# Mutating a minibinder against a lytic transglycosylase

The target surface covered by this 65-residue minibinder comprised a long loop, with an exposed tryptophan and accessible backbone, and neighbouring helices bearing aromatic and basic side chains. It belonged to a lytic transglycosylase from Burkholderiales.

Target sequence: MVAGFALLPAVASASCWEEAAQRYGIDPLLLKAIAWQESRGWTGAIGPKLPDGNQALGLMQINTIHLPALAKFGIRREDLFDACINQKVGAWILADCMRRFGQIWRAVGCYYAGPGSKNFSAQEKYVSGVRRYYEGYRCKSSPKGCACEGS

Starting binder: MIGWKALKDKLLNKKYIDFILKIHGIKDIEDFKEDWLSQAEEFGPSDDDIEEVEEFFQKLKKKFS

Here is the predicted structure of the unmutated complex.
Amino acid sequence: MVAGFALLPAVASASCWEEAAQRYGIDPLLLKAIAWQESRGWTGAIGPKLPDGNQALGLMQINTIHLPALAKFGIRREDLFDACINQKVGAWILADCMRRFGQIWRAVGCYYAGPGSKNFSAQEKYVSGVRRYYEGYRCKSSPKGCACEGS
Amino acid sequence: MIGWKALKDKLLNKKYIDFILKIHGIKDIEDFKEDWLSQAEEFGPSDDDIEEVEEFFQKLKKKFS
Repeated sequence: MVAGFALLPAVASASCWEEAAQRYGIDPLLLKAIAWQESRGWTGAIGPKLPDGNQALGLMQINTIHLPALAKFGIRREDLFDACINQKVGAWILADCMRRFGQIWRAVGCYYAGPGSKNFSAQEKYVSGVRRYYEGYRCKSSPKGCACEGS
Repeated sequence: MIGWKALKDKLLNKKYIDFILKIHGIKDIEDFKEDWLSQAEEFGPSDDDIEEVEEFFQKLKKKFS
């Protein structure tokens, strides 16, 4: 009896980090760091309503302002609570920010505040948090322990 | 977009926590904590980072238990 799918139990969320990141040339640990910054890793997160009626959903806190565009890919509001879908959407948003600004930390600020935001102080605070988590993850993934203490 | 601070502040509201538990089918605060922490541990957080989440749950339980 062949049960090949059940015998190759890659955790979908781990596979999805790399899958989402590979599509856009993004470090998967950066996506992980953003997710921690946004929701502390909780796939069920629902942010407060914004003045325009939108809110942020799921693991990477995807703004519902993106739902009209996401509908074209068959992604609905409810789907944003699926970790894998949420990770892919978050990578797609960050990739657009990378295309606009060409510098990873400016792109992370753009992820937080949107491409038109001039609130650079808030962006810098957000980026500082994400950068700390990212460097921590890179340190843990290094062979023979952490080589990043001199930062 | 929102960040942990805004999410945390929202969750300390009774109407909101009741809504979030209902929409996700989570029975109570202890099951909520277990659901969240099991997912958070997959991130490999530092001891300080996971403690921050645990302290939030202690505050939540104290406020609404």

All structures were computed, and every verdict on binding came from a predicted score for the interface, not from measurement. A script made each mutant from the best design so far, which was replaced only if the mutant scored above it. Mutated positions always belong to the binder.

## W4Y/E52D

W4, in helix 1, made a backbone hydrogen bond to target Q37 and lay against target R40, with which E52 in helix 4 formed a salt bridge. The mutant scored below the starting design. Y4 kept the old contacts and added a backbone bond to target E38, but D52 lost the bridge. Aspartate may have been too short, though the two effects were not separated.

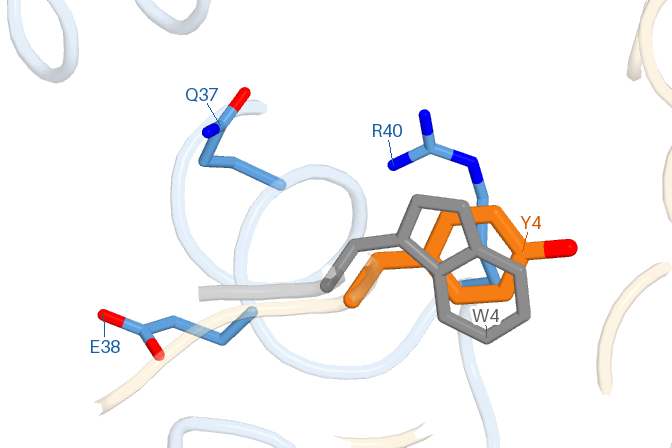
W4Y beside target Q37, E38 and R40, with the old side chain gray, the new one orange and target residues blue. Only one of the repeated predictions is pictured each time, with dashes for its possible hydrogen bonds; a bond that most other predictions lack is treated as absent in the text.

## Y16L

In helix 2, Y16 rested on target I46 and hydrogen-bonded to its backbone. Leucine was predicted to be very damaging. The complex could not be modelled reliably, perhaps because leucine offers neither a hydroxyl nor a broad ring.

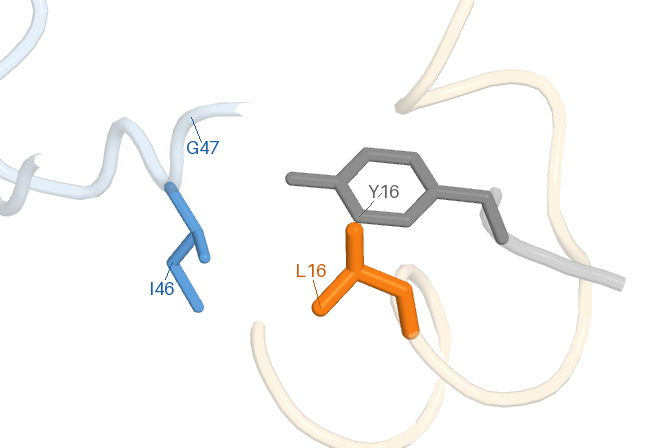
Y16L with target I46 and G47.

## E52Y

Tyrosine replaced the glutamate paired with target R40. This mutant fell far below the starting design. Y52 found no lasting partner, and binder H24, P45 and V53 also lost contacts, suggesting that the charge pair helped seat the binder.

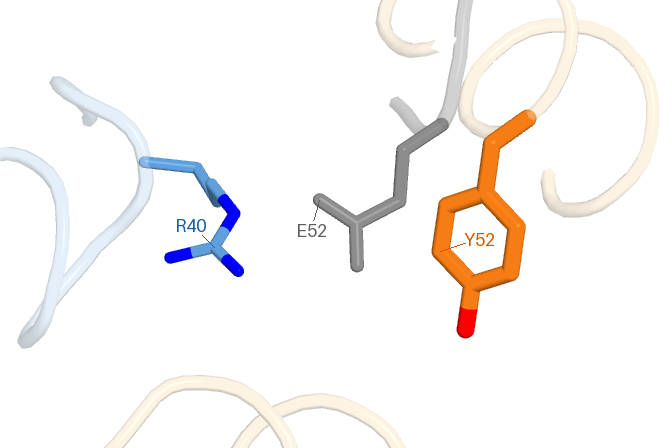
E52Y with target R40.

## W4D/H24L

W4 adjoined target Q37 and R40, while H24 in helix 2 touched target W42, G44 and F81 and hydrogen-bonded to the G44 backbone. Together, the mutations were predicted to be severely damaging. No dependable binding arrangement emerged, and either lost ring could have been responsible.

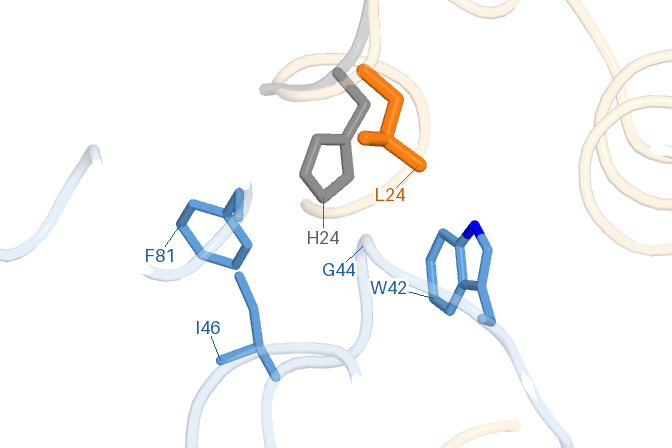
H24L, overlaid on the earlier design's pose, with target W42, G44, I46 and F81.

## W36F/F43N

Both positions lay in helix 3. Binder W36 touched target R40 and W42 and hydrogen-bonded to the R40 backbone; F43 sat among target W17, K32, A35, W36, G41 and L59. The pair was predicted to be advantageous and was carried forward.

F36 kept the packing without the hydrogen bond, while N43 exchanged its predecessor's contacts for a backbone bond to target Y137. Smaller side chains may have let the helix settle better, but neither mutation could be credited alone.

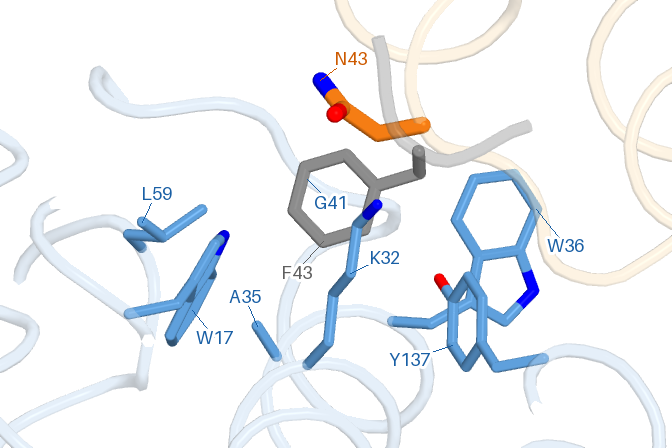
F43N with target W17, K32, A35, W36, G41, L59 and Y137.

## G44A

G44, in the loop after helix 3, hydrogen-bonded through its backbone to target K140. Alanine scored above the best design so far and was retained. It preserved that bond and added contact with target W36. The methyl group probably covered part of the ring and may have stiffened the loop.

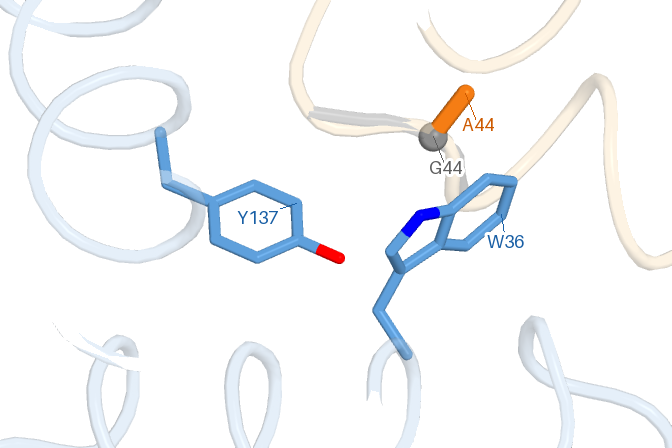
G44A with target W36 and Y137.

## A40Y

A40 in helix 3 also faced target W36. The predicted damage from tyrosine was large. Y40 still touched that tryptophan, but contacts shifted elsewhere, with binder F19 leaving target I46. A bulky ring in a space suited to a methyl group may have displaced the binder.

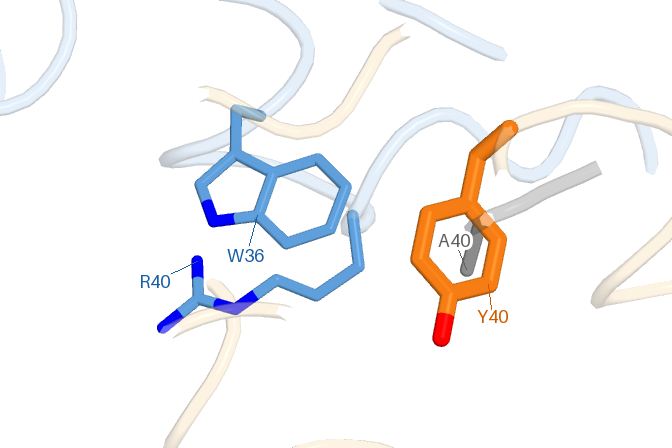
A40Y with target W36 and R40.

## F36W/V53A

F36 lay against target R40 and W42, and V53 in helix 4 against target W36 and R40. The mutant scored below the best design so far. The restored tryptophan regained its hydrogen bond to target R40, whereas A53 made no stable contact. Lost valine packing could explain the result, as could the larger ring.

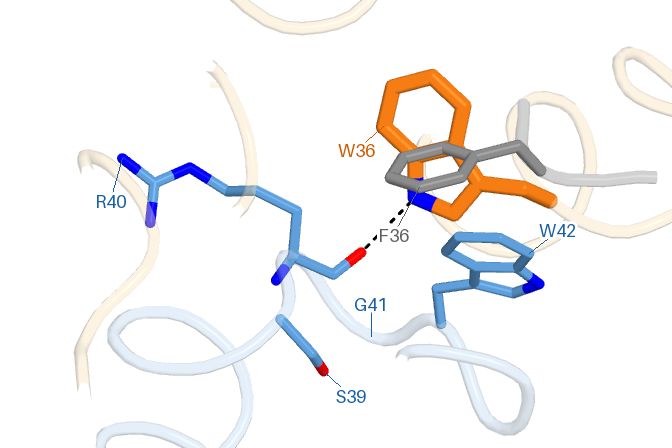
F36W with target S39, R40, G41 and W42.

## D35L

D35 in helix 3 hydrogen-bonded to target W42. Leucine was predicted to be advantageous, and this mutant became the best design so far. L35 had no persistent target contact, yet binder L11 and Y16 now reached target W42. The benefit was probably indirect: removing a charge may have let nonpolar groups close around the ring.

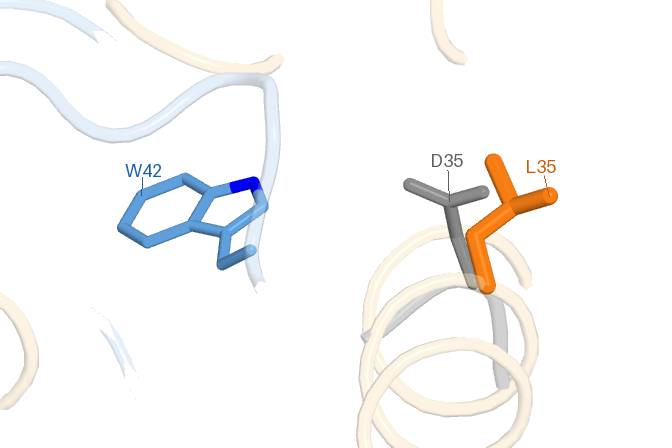
D35L with target W42.

## H24Y

H24 touched target G44 and F81 and hydrogen-bonded to the G44 backbone. Tyrosine scored far below histidine. It kept the bond but lost target F81, while binder L7 and Y16 came away from target W42. The longer side chain seemingly disturbed the fit around the loop.

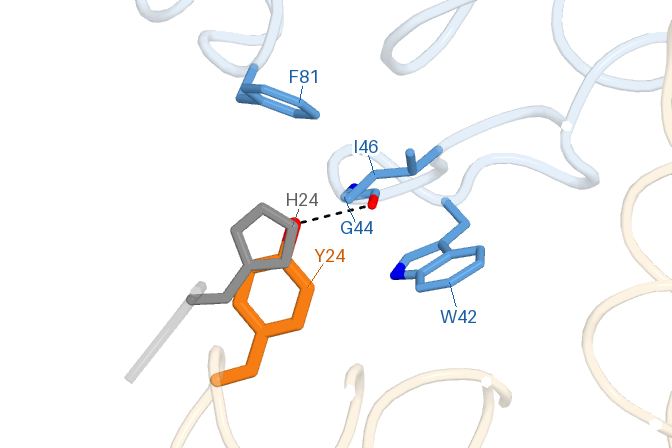
H24Y with target W42, G44, I46 and F81.

## A6K

A6 in helix 1 leaned on target P48. The change was predicted to be damaging. K6 held no consistent contact, so a long, charged side chain was probably a poor match for the proline ring.

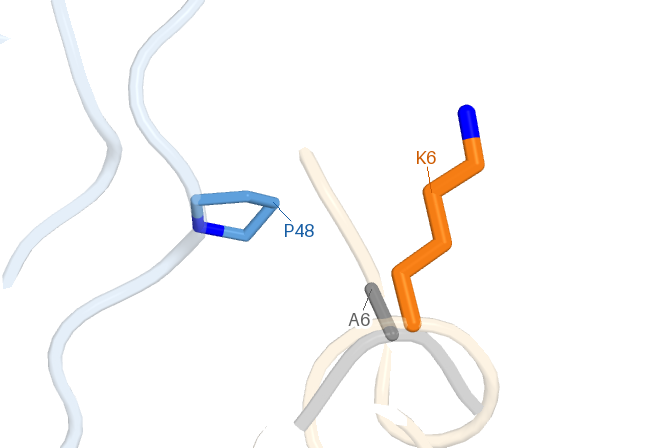
A6K with target P48.

## K10L

One turn along, K10 also touched target P48. Leucine was predicted to be tolerated, scoring about level, and was not kept. It contacted target G47 and P48, suggesting that lysine's hydrocarbon stem had been doing similar work.

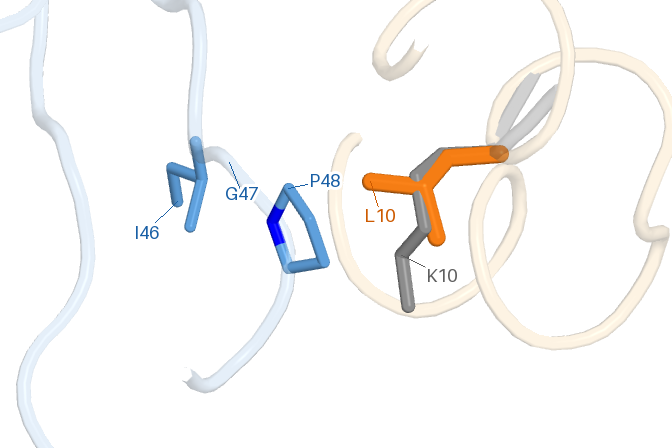
K10L with target I46, G47 and P48.

## L7V

L7 in helix 1 nestled against target S39, W42 and A45. Valine scored far below the best design so far. It no longer reached target S39, and binder Y16, F19 and Q39 lost contacts too. The shorter, branched side chain likely underfilled the site.

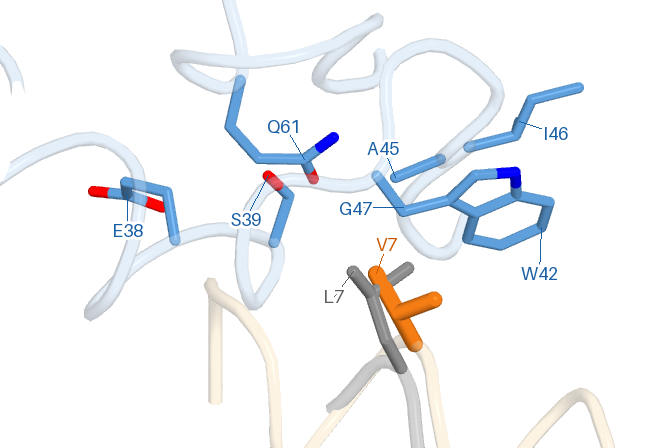
L7V with target E38, S39, W42, A45, I46, G47 and Q61.

## A6K/I23K

A6 contacted target P48, while I23 in helix 2 only grazed target I46. As a pair, the lysines were predicted to be damaging. K23 lay against target I46 and F81 and formed a salt bridge with target E78, but K6 again lost the proline. The new contacts apparently did not offset the cost seen with A6K alone.

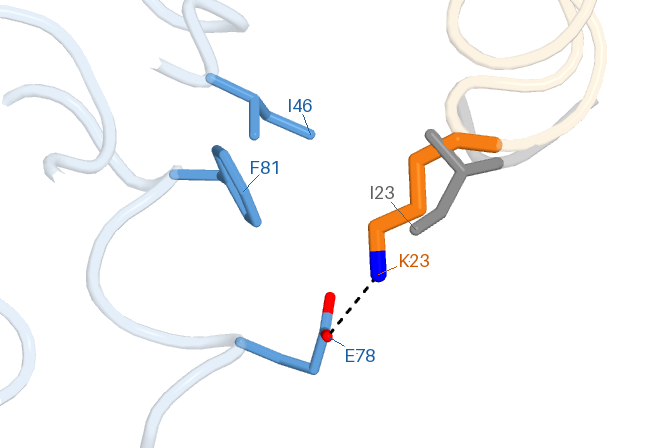
I23K with target I46, E78 and F81.

## H24N

Asparagine replaced the histidine that met target G44 and F81. The mutant scored far below the best design so far. N24 lost both partners and merely brushed target L7 and L8, while binder F19 and I20 left target I46. Hydrogen-bonding ability alone was seemingly not enough without the ring's shape.

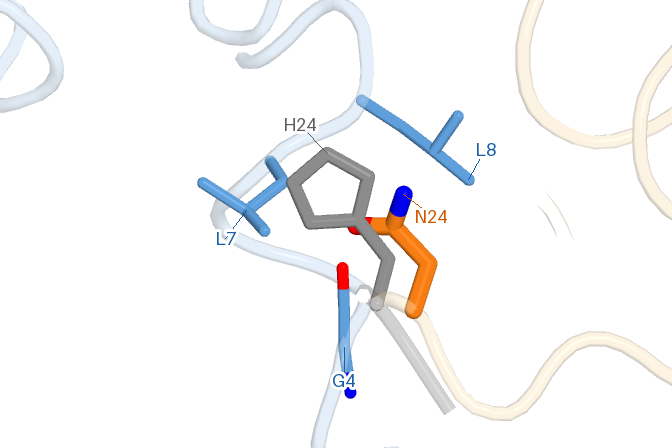
H24N, with the old binder overlaid on the new pose, near target G4, L7 and L8.

## I23K/H24Y

I23 sat at the fringe of target I46, next to H24 and its contacts with target G44 and F81. This combination scored below the best design so far, though by less than H24Y alone. K23 touched target I46 and Y24 bonded to target G44, but binder L7, L11 and Y16 all lost target W42. Lysine may have softened the penalty, although the contacts did not show how.

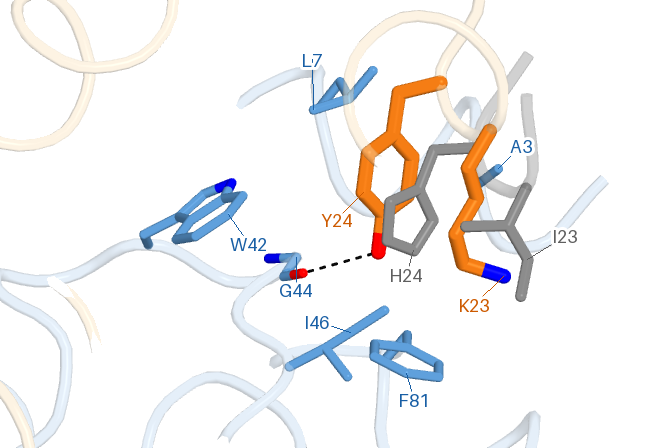
I23K/H24Y with target A3, L7, W42, G44, I46 and F81.

## The final design

The best design overall carried D35L/W36F/F43N/G44A. It scored far above the start, and its interface was predicted with confidence.

Final sequence: MIGWKALKDKLLNKKYIDFILKIHGIKDIEDFKELFLSQAEENAPSDDDIEEVEEFFQKLKKKFS

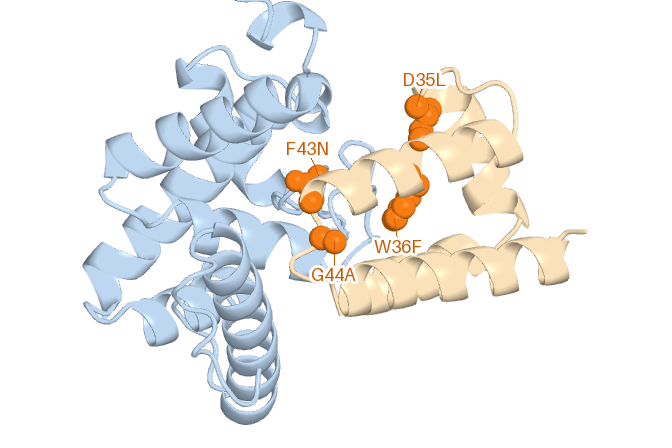
The final complex, with the target pale blue, the binder pale orange and the mutated side chains as orange spheres.

## What this target wants

The predictions favored a nonpolar collar around target W42, supplied by binder L7, L11, Y16, I20, F32 and F36, with leucine over aspartate nearby at 35. Along the target loop, they favored tyrosine at 16 and histidine at 24, each combining packing with a hydrogen bond to the backbone. Binder W4 and Q39 added further backbone bonds in the model.

Beside target W36, the preference was for alanine at binder positions 40 and 44, with V53 alongside; F36 and N43 were supported only as a pair. Acidic side chains met the target's arginines, E52 pairing with R40 and the untested D49 with R132. At target P48, alanine suited binder position 6, and either lysine or leucine suited 10.

The predictions argued against shortening binder L7, replacing Y16 or H24, putting bulk at 40 or lysine at 6, and breaking the E52 salt bridge.